The target is elongation factor P from Desulfitobacterium hafniense: MISSNEFKTGLTIEVDNDVYTIIEFQHVKPGKGAAFVRTKLKNVKTGGITERKFNAGEKVPKAHVERREMQYLYKDGDHFVAMDNETYEQTSLTEAQIGDGVKYLKENMNLGILFFNGTVIGVDLPNTVILEVAHTEPGVRGDTATGGSKPATLETGAVVQVPFFVNEGEKLIIDTRTGNYVQRA

The starting design is a 65-residue minibinder: MRRMTNRQIAALQIRGLLGALRQGDVEEAADNVREFRRFASRRQRRNVRRILRRYRAPRLARYLR

The predicted pose of the binder on its target:
Amino acid sequence: MISSNEFKTGLTIEVDNDVYTIIEFQHVKPGKGAAFVRTKLKNVKTGGITERKFNAGEKVPKAHVERREMQYLYKDGDHFVAMDNETYEQTSLTEAQIGDGVKYLKENMNLGILFFNGTVIGVDLPNTVILEVAHTEPGVRGDTATGGSKPATLETGAVVQVPFFVNEGEKLIIDTRTGNYVQRA
Amino acid sequence: MRRMTNRQIAALQIRGLLGALRQGDVEEAADNVREFRRFASRRQRRNVRRILRRYRAPRLARYLR
């Protein structure tokens, strides 16, 4: 338990069975009425930002979030199997736990797994990944160095927009947070 | 020394196999598959056969028998 009087930016707390990071707080003492702390909370799982008031001295559970570094091994049915880099224990992740980044998931990729009370509450992918082009139409429009883009299907099944000069079999650097083509690897 | 289960040992070999496949090191890949086979469950073996096909190394699956 931690008091609202002890809030600091970066602390994680449990609110309504969700884990939040305190990103901003302000102590308020009205002329009349009880003092309170106006707090901006970022949901660790969703990234959503909400604002909440806590009474001064209100006790809230401190969330003890553990981050473990793991390597993605393979997909097994509808689950994604990762191995802990230190213990070598395996964890099965769902598509929902991984989120939109699942389409950039490549074997042996490092993942940061966030745990709360033995439950996965977040999966962090590396900011970039190198993925091979499985399919894209040839650039048939003459000078393909500028101006236009075309869809490319990557080895993971993800579809990204690439310059016309990109060909099948090329390896691309992809931003896992935006899904954008960065450059050829 | 940490006590590792067969599944944990097999998972280590999968990591080594994936590294070798990415580097095109066929001998290292074969070593990893052979060691993996000693500890792997049937489900793990099935998944590694799929990996070998995806990385265009299906001949290494002979070591999973």

The site centers on target strands carrying Gln71, Leu73, Tyr74, Asp76, Met83, Tyr88, Gln90 and Asn108, with Lys106 and Glu107 in an adjoining loop. The binder meets it mainly through helices 1 and 3. Below, residues numbered up to 65 are the binder's and higher numbers are the target's.

All structures and binding effects are computed, not measured. Each step is compared with the baseline, the best design so far.

## Step 1: R43L

Binder Arg43, in helix 3, packs against target Asp76 and forms a salt bridge with it. With leucine here, computed binding drops sharply, and the model cannot place the binder reliably. A purely hydrophobic side chain probably suits this charged spot poorly.

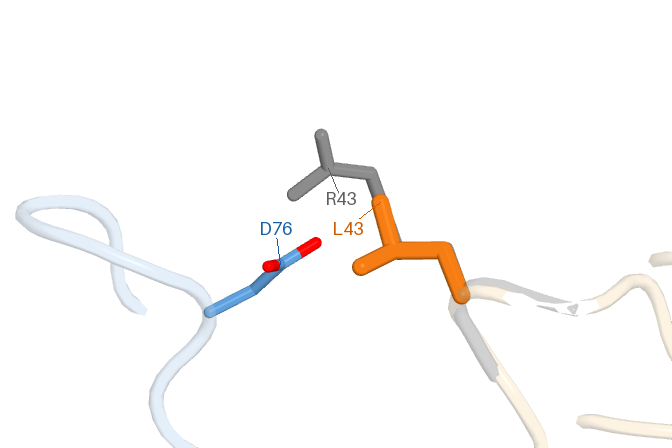
R43L beside Asp76, overlaid on the baseline pose, with the old side chain gray, the new one orange and target residues blue. In every panel, a dashed line is a polar contact in that particular model; the text goes by what most predictions agree on, which may be fewer bonds.

## Step 2: I14K and R15N

In helix 1, Ile14 rests on target Leu73 and Tyr74. Arg15 lies against Gln71 and Met83 and hydrogen-bonds to Gln71 and, through a backbone contact, Asn108. Replacing both sends computed binding far down, leaving no dependable pose. Charge on a hydrophobic patch is a plausible cause, but this step cannot separate the substitutions.

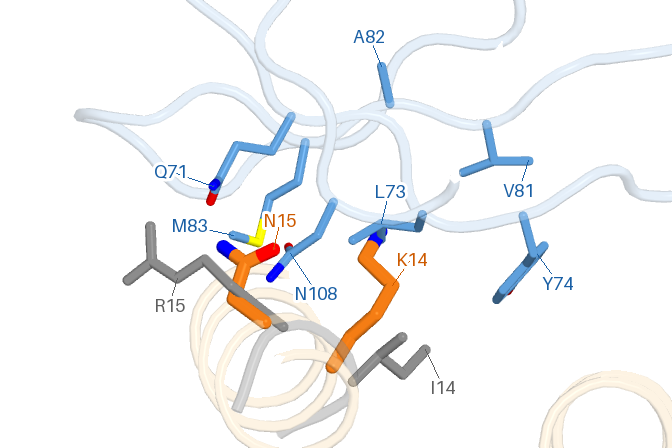
I14K and R15N overlaid on the baseline pose, near Gln71, Leu73, Tyr74 and Met83.

## Step 3: A11G and G19Q

Also in helix 1, Ala11 packs against target Met83 and Gln90, while Gly19 only grazes Asn108. Computed binding goes up, and the pair enters the baseline.

Neither new residue makes much contact. However, Arg7 gains packing and another hydrogen bond with Gln90, and Gln8 trades packing on Glu89 for a hydrogen bond, while Leu18 leaves Leu73. Glycine may let the helix settle differently, and glutamine may stabilize it; neither can be credited alone.

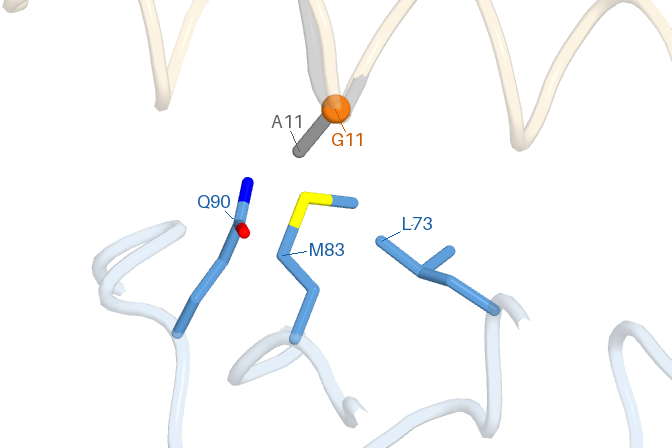
A11G with Leu73, Met83 and Gln90.

## Step 4: Y55I

Tyr55, in helix 3, hydrogen-bonds to target Glu107. Isoleucine lowers computed binding. It makes no lasting contact, presumably lacking the reach and the hydroxyl, and new packing between Ile51 and Glu107 does not compensate.

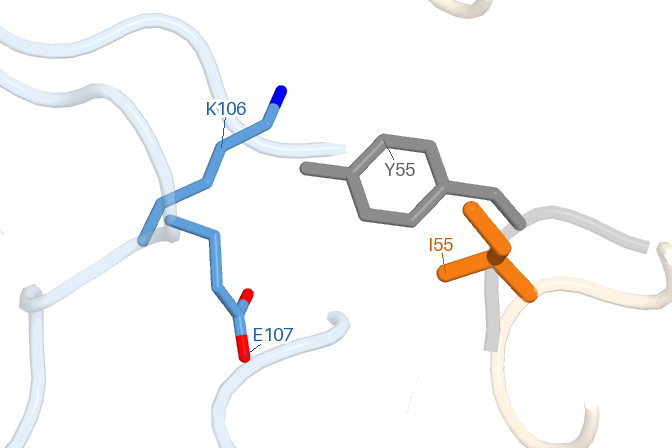
Y55I near Lys106 and Glu107.

## Step 5: I14K

Ile14, which sits against target Leu73 and Tyr74, now changes to lysine on its own. Computed binding falls steeply, and the binder's placement becomes uncertain. Burying a charge against these side chains is likely costly, and could by itself account for step 2.

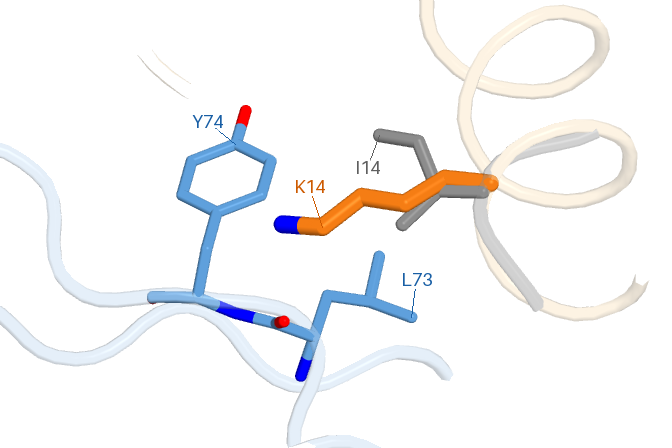
I14K overlaid on the baseline pose, with Leu73 and Tyr74.

## Step 6: R15S

In the current baseline, Arg15 packs on target Gln71 and Met83. Serine leaves computed binding about level, so arginine stays. Ser15 hydrogen-bonds to Gln71 and Arg22 to Asn108, while Gln8 loses its bond to Glu89. The new polar contacts may offset those losses, suggesting that position 15 needs neither length nor charge.

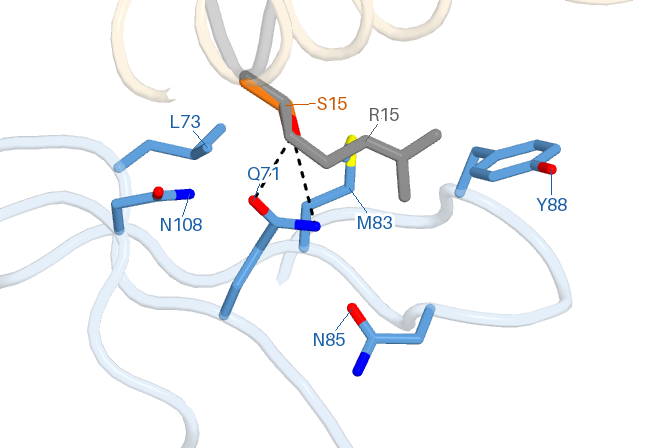
R15S with Gln71, Met83 and Asn108.

## Step 7: R15A and R43E

These substitutions remove Arg15's packing on target Gln71 and Met83 and Arg43's salt bridge to Asp76. Computed binding goes down. Ala15 only brushes the target, Glu43 puts a negative charge near Asp76, and the hydrogen bonds from Gln8 to Glu89 and Asn47 to Asp76 disappear. Either substitution, or their combination, could be responsible.

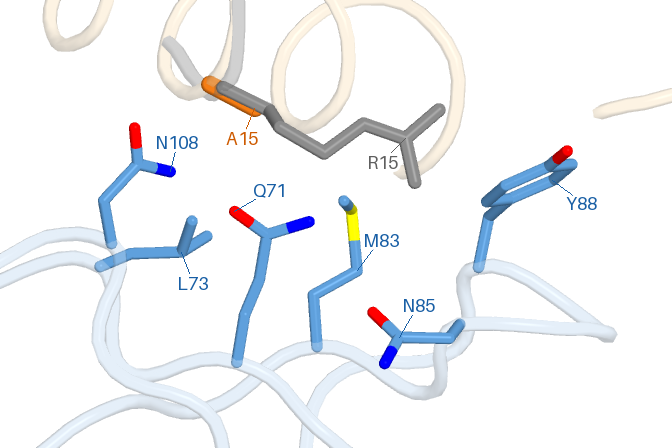
R15A with Gln71, Met83 and Asn108.

## Step 8: G11A and N47T

Gly11 lightly touches target Leu73, Met83 and Gln90. Asn47, in helix 3, packs on Tyr74 and Asp76 and hydrogen-bonds to the latter. The result is a large fall in computed binding, with no trustworthy pose. Threonine's branched side chain may fit the helix or Tyr74 poorly, but the return to Ala11 may also contribute.

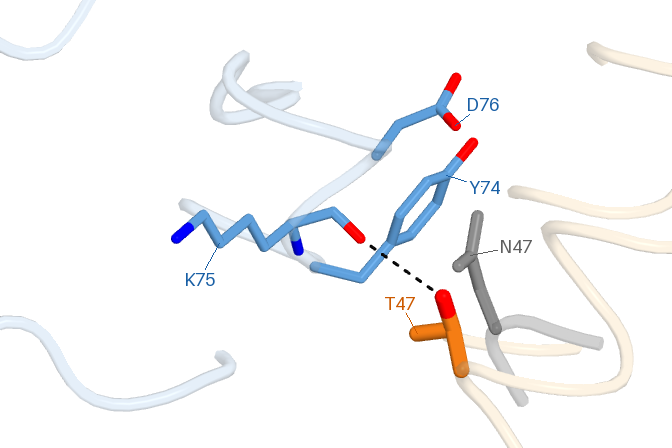
N47T with Tyr74, Lys75 and Asp76.

## Step 9: R54Y

Arg54, in helix 3, forms a salt bridge with target Glu107. Computed binding is much lower with tyrosine. Tyr54 hydrogen-bonds to the backbone of Glu155, and Arg50 to that of Lys75, but these neutral partners apparently cannot replace the charge pair.

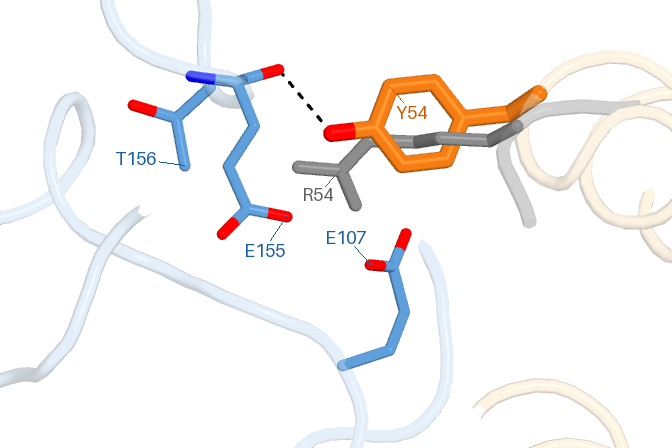
R54Y with Glu107, Glu155 and Thr156.

## Step 10: N47A

Asn47, lying against target Tyr74 and hydrogen-bonded to Asp76, now becomes alanine. Computed binding rises, and this variant becomes the baseline.

Ala47 keeps only the Tyr74 contact. Gln44 joins it there, Arg50 bonds to the Lys75 backbone, and Ile51 moves from Tyr74 to Glu107, although Gln8 loses its bond to Glu89. A small, helix-favoring residue probably lets helix 3 seat better, outweighing the lost hydrogen bonds.

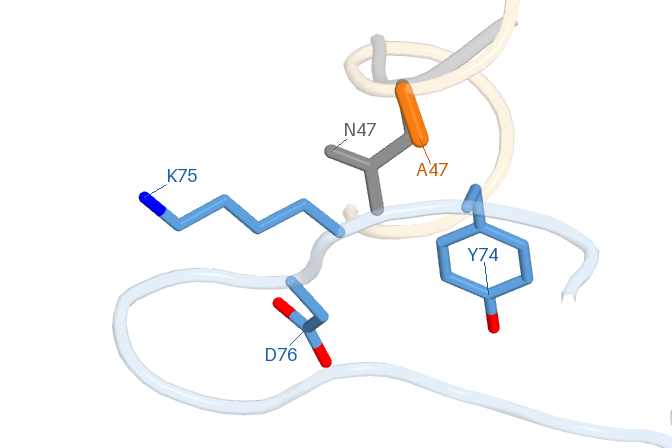
N47A with Tyr74, Lys75 and Asp76.

## Step 11: R22Q

Arg22, in helix 1, has no stable target contact, though in the starting design it lay near the positively charged Lys106. Glutamine raises computed binding and is carried forward.

Gln22 hydrogen-bonds to the Glu107 backbone, Leu18 regains Leu73, and Arg54 reaches the Glu155 backbone. Arg43 and Ile51 give up packing on Asp76 and Glu107, respectively. A neutral amide likely suits this loop because it can bond without repelling Lys106.

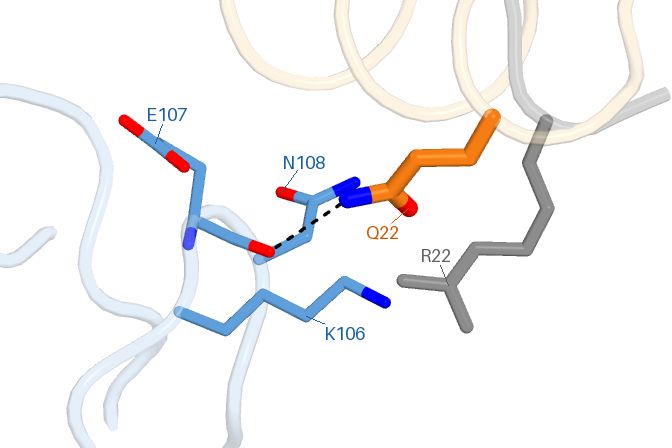
R22Q with Lys106, Glu107 and Asn108.

## Step 12: R7H

Arg7, early in helix 1, holds target Gln90 through packing and hydrogen bonds. With histidine, computed binding goes far down.

The binder shifts: His7 engages Tyr88 and Glu89, Arg43 takes over Gln90, and Arg46 pairs with Asp76. Meanwhile Met4 leaves Tyr88, Gln8 leaves Thr87, and Ile14 leaves Tyr74. Arginine's long reach to Gln90 seems to help keep the helix in register.

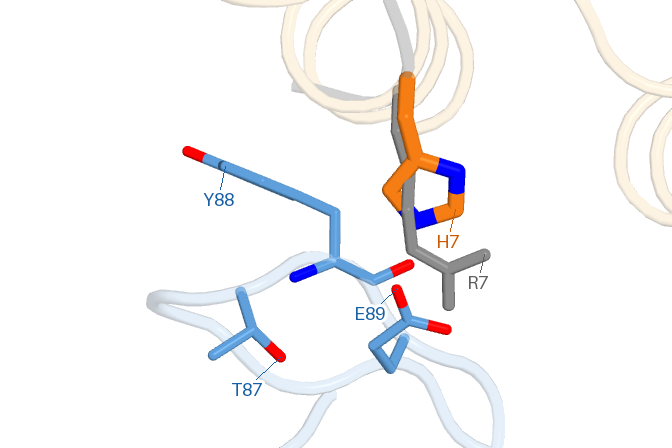
R7H with Thr87, Tyr88 and Glu89, the old binder overlaid on the new pose.

## Step 13: Y55D

Tyr55, still hydrogen-bonded to target Glu107, changes to aspartate. Computed binding declines. Asp55 finds no steady partner, and the bonds from Arg15 to Asn108, Gln22 to Glu107 and Arg54 to Glu155 are lost. Like isoleucine, aspartate is probably too short, and its charge may also disfavor Glu107.

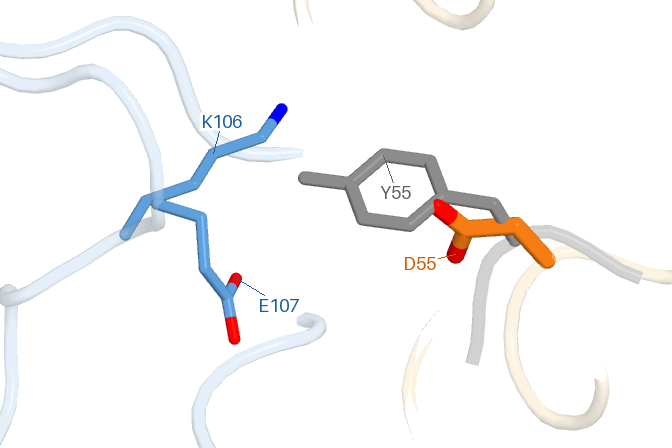
Y55D near Lys106 and Glu107.

## Step 14: R43E

Arg43's salt bridge to target Asp76 is now tested by glutamate alone. Computed binding holds roughly steady, and the baseline keeps arginine.

Despite the like charge nearby, Glu43 packs on Asp76 and Tyr74 and hydrogen-bonds to Tyr74, as does Arg7. Set beside leucine, this suggests that polarity matters more here than the sign of the charge. It also points toward R15A in step 7, though the baselines differ.

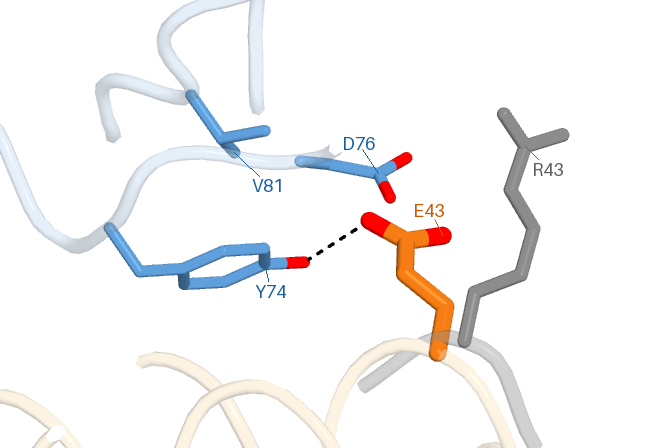
R43E with Tyr74, Asp76 and Val81.

## Step 15: N32Q and R42P

Neither Asn32, in helix 2, nor Arg42, in helix 3, makes a persistent target contact. Computed binding is essentially unchanged, and the pair is not retained. Both new residues also stay clear of the target, which probably explains the tolerance.

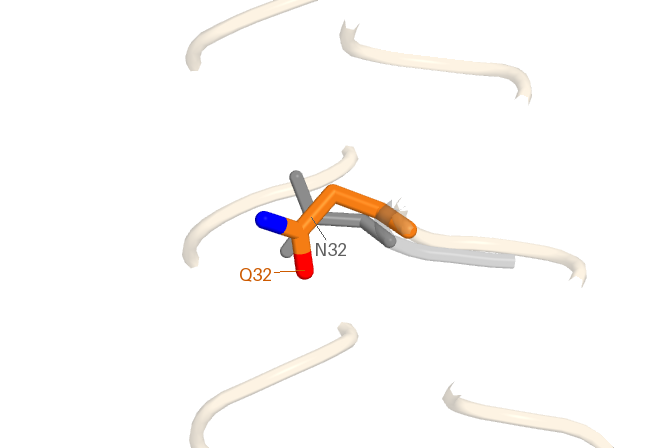
N32Q, with no target residue close enough to draw.

## The resulting design

The best design overall comes from step 11 and carries A11G, G19Q, R22Q and N47A: MRRMTNRQIAGLQIRGLLQALQQGDVEEAADNVREFRRFASRRQRRAVRRILRRYRAPRLARYLR

Its predicted binding is far above that of the start, and its interface is modelled with confidence.

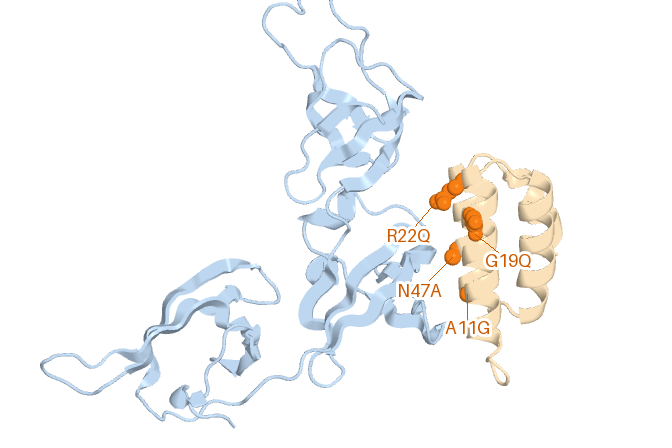
The final complex, with the target pale blue, the binder pale orange and side chains that differ from the start as orange spheres.

## What this target wants

On binder helix 1, the predictions favor hydrophobic Ile14 against target Leu73 and Tyr74, long Arg7 at Gln90, and neutral Gln22 beside the Glu107 backbone. Position 15 accepts arginine or serine, both able to hydrogen-bond to Gln71. Gly11 and Gln19 are supported only as a pair. Met4, Gln8, Leu12 and Leu18 add contacts but are untested.

On helix 3, they favor small Ala47 against Tyr74, a long polar side chain at 43 near Asp76, and both Arg54 and Tyr55 to hold Glu107. They disfavor lysine at 14, histidine at 7, leucine at 43, loss of the positive charge at 54, and shorter replacements for the hydrogen-bonding tyrosine at 55.